Mutating a nanobody against a Pseudomonas tail assembly chaperone

The starting design is a 120-residue nanobody (VHH) that lies across a mostly helical face of its target, a Pseudomonas tail assembly chaperone or possibly one domain of it. None of these binders has been made or tested, so structures and binding effects alike are computed.

Target: MAKISFQQNPTFKVDVEIPRVGGSAVKVPFTFNYLNRDQLAEFTDAEIQYSKEISDLIKDEQPSVKEVSAKAEEFQFDQLKKAINSWGFSEDLTDDNLRAVIRSAVAVPIAILDAYKGAYNKAREGNLPA

Starting design: EVQLVESGGGLVQPGGSLRLSCTTSTSILDVYILGWYRQAPGKQRELVASILSNGPKLYADSMKGRFTISRDNARNTVFLEMNNLTTEDTAVYYCNAAVANDEGRVQAYWGQGTQVTVSS

Predicted starting complex, target first:
């Protein structure tokens, strides 16, 4: 019998439905990072803080589209960098390529984050492969 | 000009549930924030829940997990599912959407509101 460690698998795998302009969505395999309780709390707090900052900005200042888009891009980059271990796009996972993915279409980073959040609970329960 | 059409309000008994809907005249993917606010008689309008186009959700603390915001991108609709309602939830509920105007600035647009009344 192999020894049993208390350590969790550090990652889990999900096929993400990536929207395509003018076509059907394609499945792209991702490996996502499993966040421990402290890391999950930090991830959640960042989402709450971002939501408050953007809501206040729009309500109080009527910011330009460019300003709102830049803040959204920065937030999505930070979140995806924490979430993604590896991806099935043909391009290497680098900061520049991650920013290019975010800029390529509004729906793409949303789909990745939605898939991450949806699968995270299943991974916690041991329902997805590492 | 963005138009917001709310539905689903009405009279409900304490402990009951309602689902509010708000349909936008523009693509929901072009809307930066979708949200629900409420205003009870004699009170200021307060946030209930919001969802940003890039995913994050925000709930007012007083909702305590009883309310859920969600969206259906194909139908350009945002929902507010309200459960375990009490008389304190009686208010006019307003849909809110933040969208770019003709000058390239992001501003909020409001629906006309839908009345929710929780009473025996």
């Amino acid at each position: 019998m192999a020894k049993i460690s208390f350590q969790q698998n550090p990652t889990f795998k999900v096929d993400v439905e990536i929207p395509r302009v003018g076509g059907s969505a394609v499945k792209v395999p991702f490996t996502f990072n499993y966040l421990n309780r402290d890391q999950l709390a930090e991830f959640t707090d960042a989402e709450i803080q971002y939501s408050k900052e953007i809501s206040d900005l729009i309500k109080d200042e009527q910011p330009s589209v460019k300003e709102v888009s830049a803040k959204a891009e920065e937030f999505q980059f930070d979140q995806l960098k924490k979430a993604i271990n590896s991806w099935g796009f043909s391009e290497d996972l680098t900061d520049d390529n991650l920013r290019a993915v975010i800029r390529s279409a509004v729906a793409v980073p949303i789909a990745i984050l939605d898939a991450y959040k949806g699968a995270y609970n299943k991974a916690r329960e041991g329902n997805l492969p590492a | 000009e963005v138009q917001l059409v709310e539905s689903g309000g009405g009279l409900v008994q304490p402990g009951g549930s309602l689902r509010l809907s708000c349909t936008t005249s523009t693509s929901i993917l072009d809307v930066y924030i979708l949200g629900w606010y409420r205003q009870a008689p004699g009170k200021q309008r307060e946030l209930v829940a919001s969802i940003l186009s890039n995913g994050p959700k925000l709930y007012a603390d007083s909702m305590k997990g009883r309310f859920t915001i969600s969206r259906d991108n194909a139908r350009n609709t945002v929902f507010l599912e309200m459960n375990n309602l009490t008389t304190e939830d009686t208010a006019v509920y307003y849909c809110n959407a933040a969208v770019a105007n003709d000058e390239g600035r992001v501003q909020a647009y409001w629906g006309q509101g839908t009345q929710v009344t929780v009473s025996s």

Numbering is sequential along each chain and follows no antibody scheme. The binder's CDR1 rests on the target's Ile54, Ser55, Ile58 and Val68. CDR2 covers target Tyr50 and its surroundings, while CDR3 makes backbone hydrogen bonds to target Pro63 and Val65. The binder's framework Arg71 forms a salt bridge with target Asp114. Every mutation is in the binder, and each variant is built on and compared with the template, the best design so far.

1. Is the Ile33→Leu variant a poorer binder than the starting design? Result: No, it is predicted to be a better one, and it becomes the template. In CDR1, isoleucine touches target Ile54, Ser55 and Ile58; leucine keeps only the last two. Elsewhere, binder Asn54 reaches target Ile110 and binder Val106 packs on target Pro63. Leucine is similarly hydrophobic but branches farther from the backbone, which may let the loops settle more comfortably.

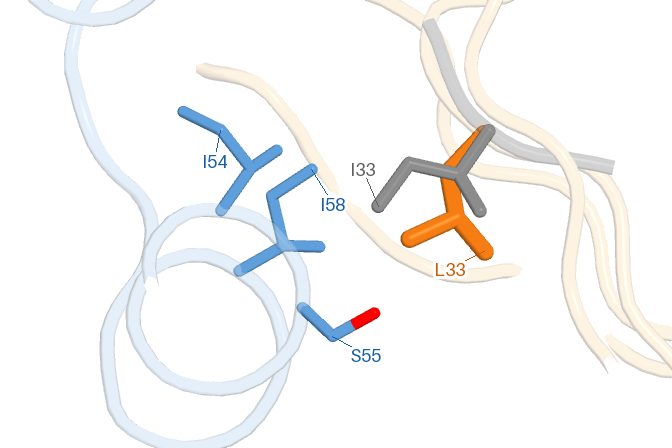
Ile33→Leu beside target Ile54, Ser55 and Ile58, with the old side chain gray, the new one orange and target residues blue. Throughout, dashed lines are the polar contacts of just the one model drawn; a bond that most other predictions lack is treated as absent in the text.

2. If the template acquires Ala108→Pro, which way does binding move? Result: Upward, most likely, and Pro108 is carried forward. The CDR3 alanine has no steady target contact, proline only grazes target Ile58, and binder Val106 loses its packing on target Pro63. The contacts do not explain the gain, though proline's ring may stiffen the loop in a useful shape.

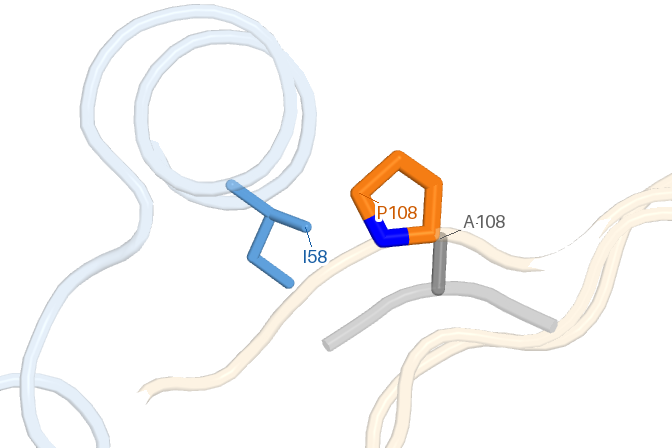
Ala108→Pro near target Ile58.

3. What is the verdict on Gly55→Asn? Result: Unfavourable, with weaker predicted binding, so the template stands. The CDR2 glycine makes no lasting contact, whereas asparagine hydrogen-bonds to target Asp114. Next door, binder Asn54 trades target Ile110 for Gln76. With these neighbours, the new bond may not repay the disturbance to the loop.

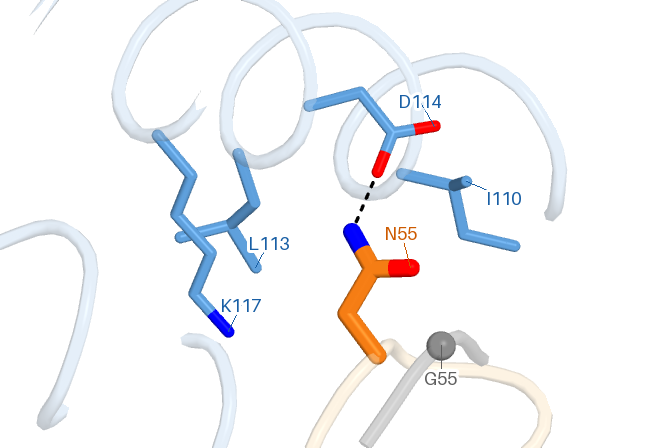
Gly55→Asn with target Ile110, Leu113, Asp114 and Lys117.

4. Does Pro56→Lys make a poorer binder than the template? Result: Yes, a far poorer one by prediction, and it is dropped. The CDR2 proline nestles against target Glu47, Tyr50 and Phe75. With lysine, the complex cannot be placed reliably, so no new contacts can be read. A long, charged side chain probably fits badly against these aromatic rings, despite the nearby glutamate.

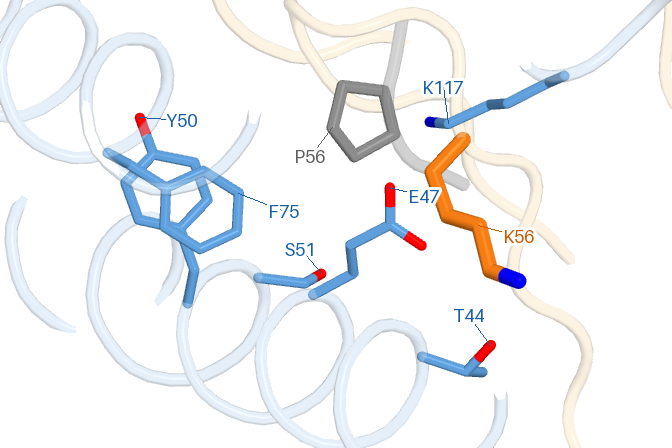
Pro56→Lys with target Glu47, Tyr50, Phe75 and nearby residues.

5. Suppose the template takes Asn54→Thr: where does binding go? Result: It is expected to rise, and Thr54 joins the template. Both CDR2 residues hydrogen-bond to target Tyr50 and pack against it, but threonine gives up the contact with target Ile110. Its shorter, branched side chain may hold the same bond with less flexibility to lose.

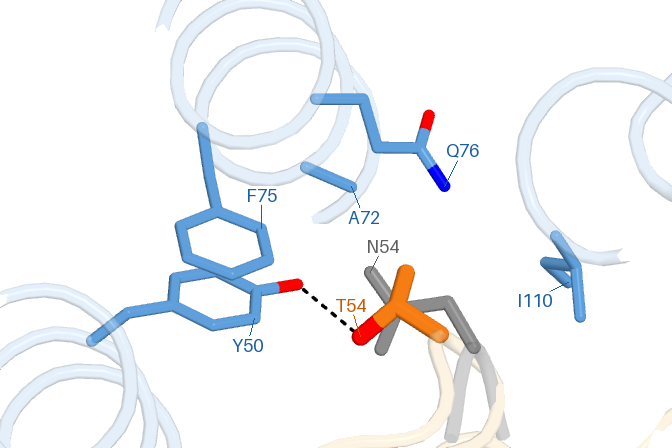
Asn54→Thr with target Tyr50, Ala72, Phe75, Gln76 and Ile110.

6. How does Tyr32→Phe/Leu52→Phe/Pro108→Ser fare? Result: Unfavourably; computed binding weakens and the template is kept. In CDR1, Phe32 retains tyrosine's contacts with target Val65 and Val68, while Ser108, like proline, just brushes target Ile58. In CDR2, Phe52 keeps target Ser51 and Ile54 but loses Tyr50. Binder Thr54 gains packing, but binder Leu33, Leu58 and Gln107 lose hold of target Ser55, Ser51 and Gln62, respectively. Extra bulk at 52 or a looser CDR3 could be responsible, but no single mutation can be blamed.

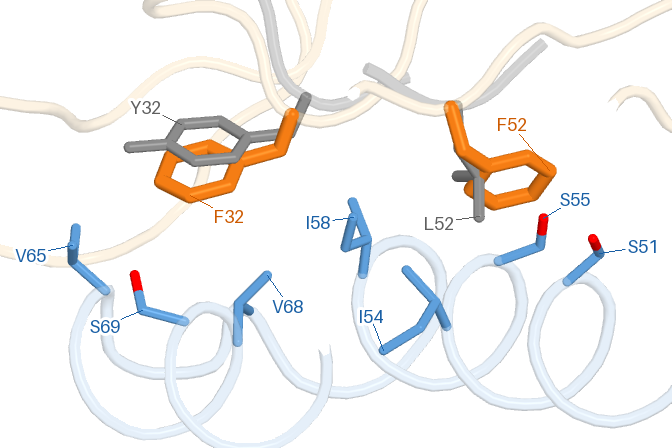
Tyr32→Phe and Leu52→Phe with target Ser51, Ile54, Val65, Val68 and nearby residues.

7. Is Ser53→Thr a poorer binder than the template? Result: Yes, it is modelled as poorer, and serine stays. Either CDR2 residue makes only glancing contact with target Ile110, and binder Thr54 adds packing on target Gln76. These contacts offer no clear cause; the extra methyl group may crowd the loop itself.

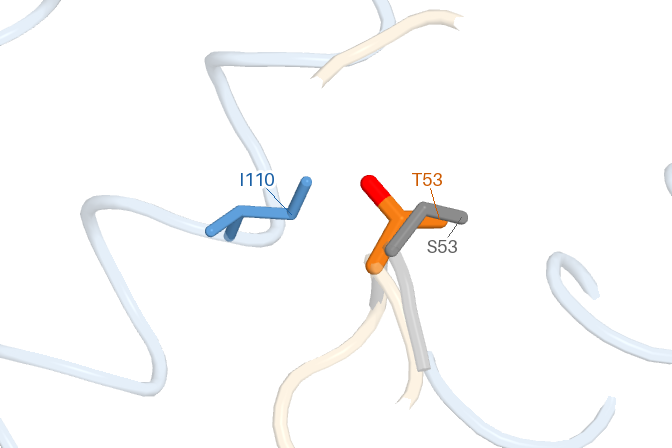
Ser53→Thr near target Ile110.

8. Were the template to gain Leu58→Arg, how would binding shift? Result: Downward, most likely, so the template is unchanged. This CDR2 leucine packs on target Ser51 and Lys52, while arginine keeps only Ser51. In this setting it seems to bring a positive charge near the lysine without making a hydrogen bond in return.

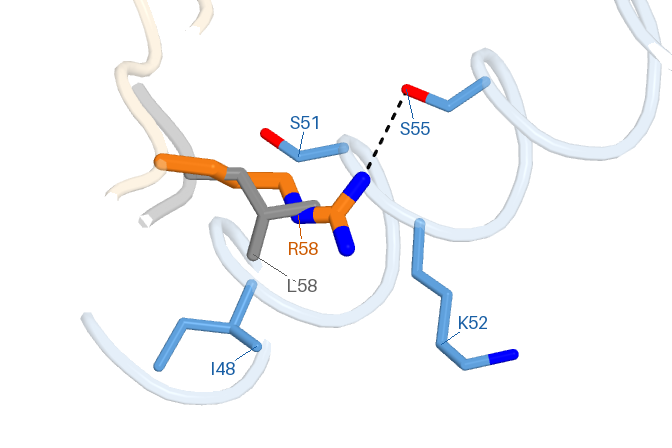
Leu58→Arg with target Ile48, Ser51, Lys52 and Ser55.

9. What is the verdict on Val106→Pro? Result: Strongly unfavourable for predicted binding, and it is discarded. The CDR3 valine packs among target Ile58, Val65 and Val68 and makes a backbone hydrogen bond with target Pro63. The proline variant yields no trustworthy pose. Proline lacks the backbone NH needed to donate that bond, a plausible reason for the loss.

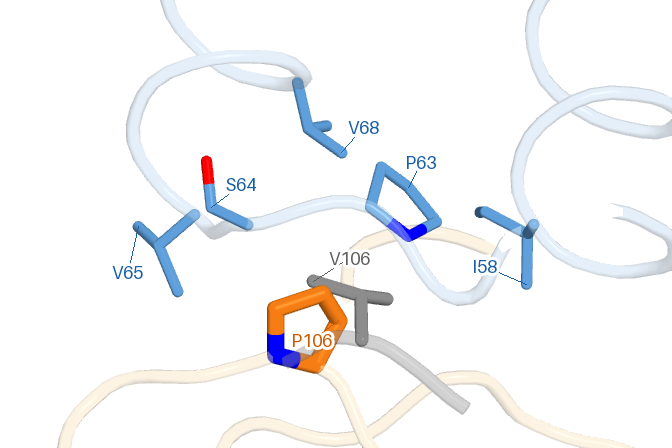
Val106→Pro, laid onto the earlier design's pose, with target Ile58, Pro63, Ser64, Val65 and Val68.

10. Does Thr54→Arg bind more poorly than the template? Result: Yes, far more poorly in the prediction, so threonine remains. Arginine abandons both the hydrogen bond and the packing with target Tyr50, instead making a backbone hydrogen bond to target Gln76 and touching the target's own Val106. Binder Leu58 also loses target Lys52. Arginine appears too long for the spot beside the tyrosine.

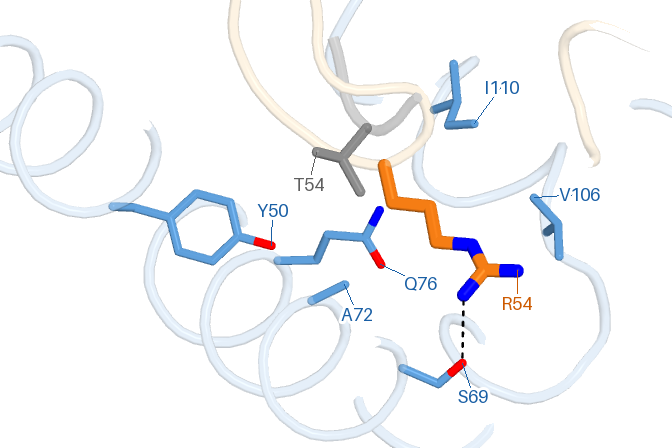
Thr54→Arg with target Tyr50, Gln76, Val106 and nearby residues.

11. If the template acquires Val106→Phe, which way does binding move? Result: Sharply downward, most likely, and valine is retained. Phenylalanine preserves the backbone bond to target Pro63 and packs on Pro63, Ser64, Val65 and Val68, but loses Ile58. Binder Tyr32 leaves target Val65, binder Leu52 leaves target Ser51, and binder Thr54 loses its bond to target Tyr50. The large ring seems to shift the whole nanobody, so the backbone bond alone is not enough.

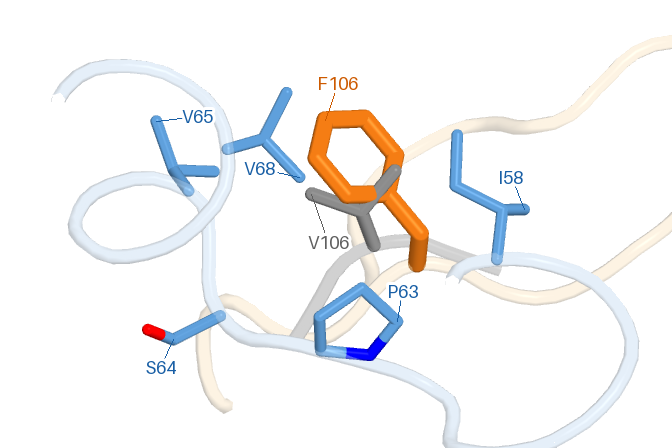
Val106→Phe with target Ile58, Pro63, Ser64, Val65 and Val68.

12. How does Pro56→His fare? Result: Very unfavourably, with much weaker computed binding, and it is set aside. Histidine keeps target Glu47 and Phe75 and adds a hydrogen bond to Gln79, but no longer packs on Tyr50. Binder Thr54 loses its bond to that tyrosine too, while touching target Ala72 and Gln76. Together with the lysine variant, this suggests the site dislikes larger, polar side chains.

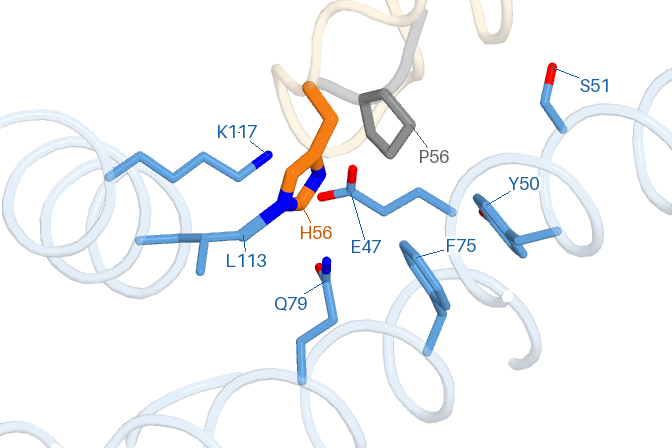
Pro56→His with target Glu47, Tyr50, Phe75, Gln79 and nearby residues.

13. Is Pro56→Val/Leu58→Arg/Gly104→Glu a poorer binder than the template? Result: No, it is predicted to be about equivalent, and the template stands. Valine, compact and nonpolar, reproduces proline's contacts with target Glu47, Tyr50 and Phe75. Arg58 now packs on target Ser51 and Lys52 and hydrogen-bonds to Ser51. In CDR3, Glu104 keeps glycine's backbone bond to target Val65. Binder Thr54 loses its bond to target Tyr50, so gains and losses may cancel.

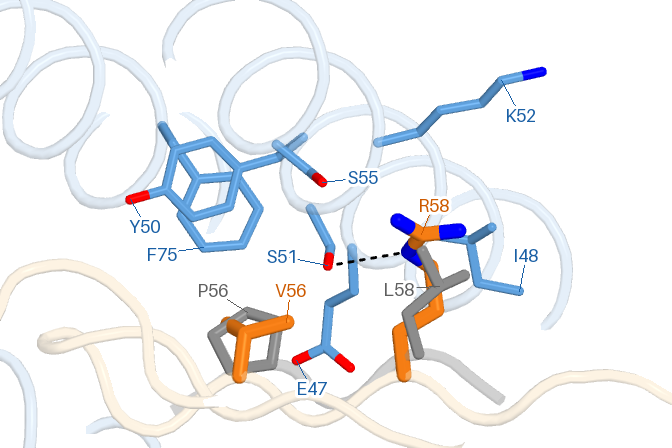
Pro56→Val and Leu58→Arg with target Glu47, Tyr50, Ser51, Lys52, Phe75 and nearby residues.

14. Suppose the template takes Gly55→Asn/Pro56→Val/Leu58→Arg: where does binding go? Result: It is expected to rise, and all three mutations are carried forward. Asn55 adds a hydrogen bond to target Asp114, Val56 fills proline's place, and Arg58 keeps leucine's packing while bonding to target Ser51. Binder Thr54 retains its bond to target Tyr50 and gains Ala72. Asn55 and Arg58 each lower predicted binding when introduced alone, so context matters. Replacing proline may let CDR2 accommodate them, but valine is never tried alone and the credit belongs to the set.

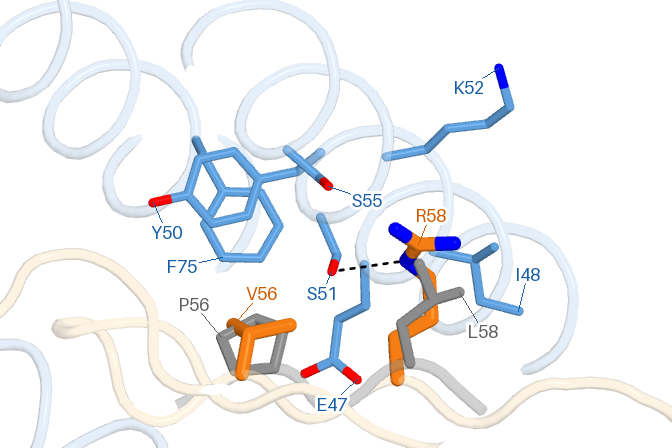
Pro56→Val and Leu58→Arg with target Glu47, Tyr50, Ser51, Lys52, Phe75 and nearby residues.

15. What is the verdict on Gln107→Val? Result: Neutral; predicted binding is about the same, and glutamine stays. Both CDR3 residues pack on target Gln62, which suggests that this contact does not need glutamine's amide.

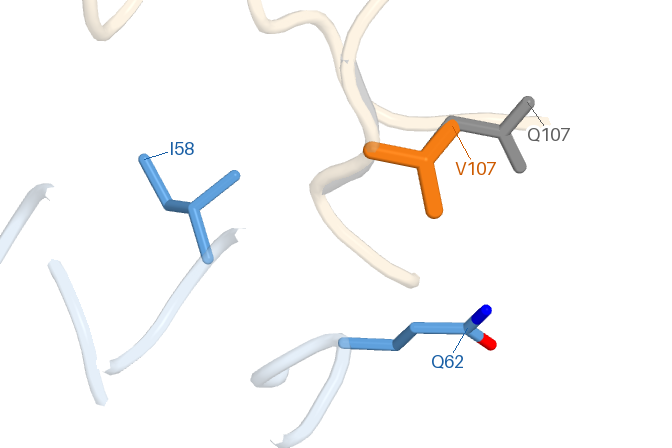
Gln107→Val with target Ile58 and Gln62.

16. Is Thr54→Asn a poorer binder than the template? Result: Yes, it is modelled as far poorer, and threonine is kept. Asparagine gives up the bond to target Tyr50 and the packing on Tyr50 and Ala72, touching Ile110 instead. Binder Val56 also loses target Tyr50, and binder Leu33 loses target Ile58. New packing by binder Asn55 on target Asp114 and binder Arg105 on target Ser64 does not compensate. Asparagine does bond to Tyr50 in the starting design, so the remodelled loop may depend more heavily on threonine's shape.

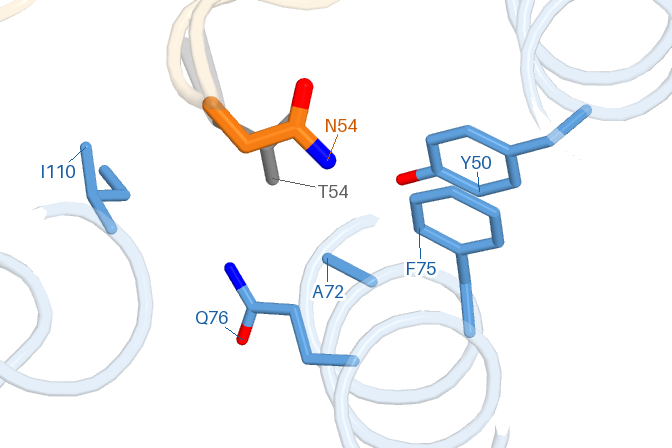
Thr54→Asn with target Tyr50, Ala72, Phe75, Gln76 and Ile110.

The best design overall is variant 14, carrying Ile33→Leu/Asn54→Thr/Gly55→Asn/Pro56→Val/Leu58→Arg/Ala108→Pro. It is predicted to bind far better than the starting design, and its interface is modelled with confidence.

Final design: EVQLVESGGGLVQPGGSLRLSCTTSTSILDVYLLGWYRQAPGKQRELVASILSTNVKRYADSMKGRFTISRDNARNTVFLEMNNLTTEDTAVYYCNAAVANDEGRVQPYWGQGTQVTVSS

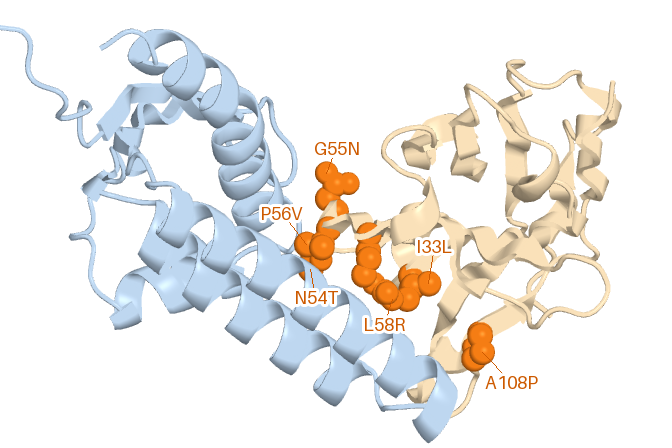
The whole final complex, with the target pale blue, the binder pale orange and side chains that differ from the start as orange spheres.

The predictions favour a binder that holds two patches of this target. Around target Tyr50 and Phe75, they favour compact CDR2 side chains: threonine at binder position 54, hydrogen-bonded to the tyrosine, and proline or valine at 56, with Leu52 packing alongside. Binder Asn55 and Arg58 add hydrogen bonds to target Asp114 and Ser51, but are favoured only when they arrive together with Val56.

On the hydrophobic patch of target Ile58, Val65 and Val68, the predictions favour leucine at binder position 33 and valine at 106, with Tyr32 beside them. CDR3 should keep its backbone bonds from positions 104 and 106 to target Val65 and Pro63. Proline is preferred to alanine at 108, while 107 accepts glutamine or valine.

The predictions argue against arginine or asparagine at binder position 54, lysine or histidine at 56, proline or phenylalanine at 106, and threonine at 53. Above all, they discourage buying a new contact at the cost of the fit around target Tyr50 or Ile58.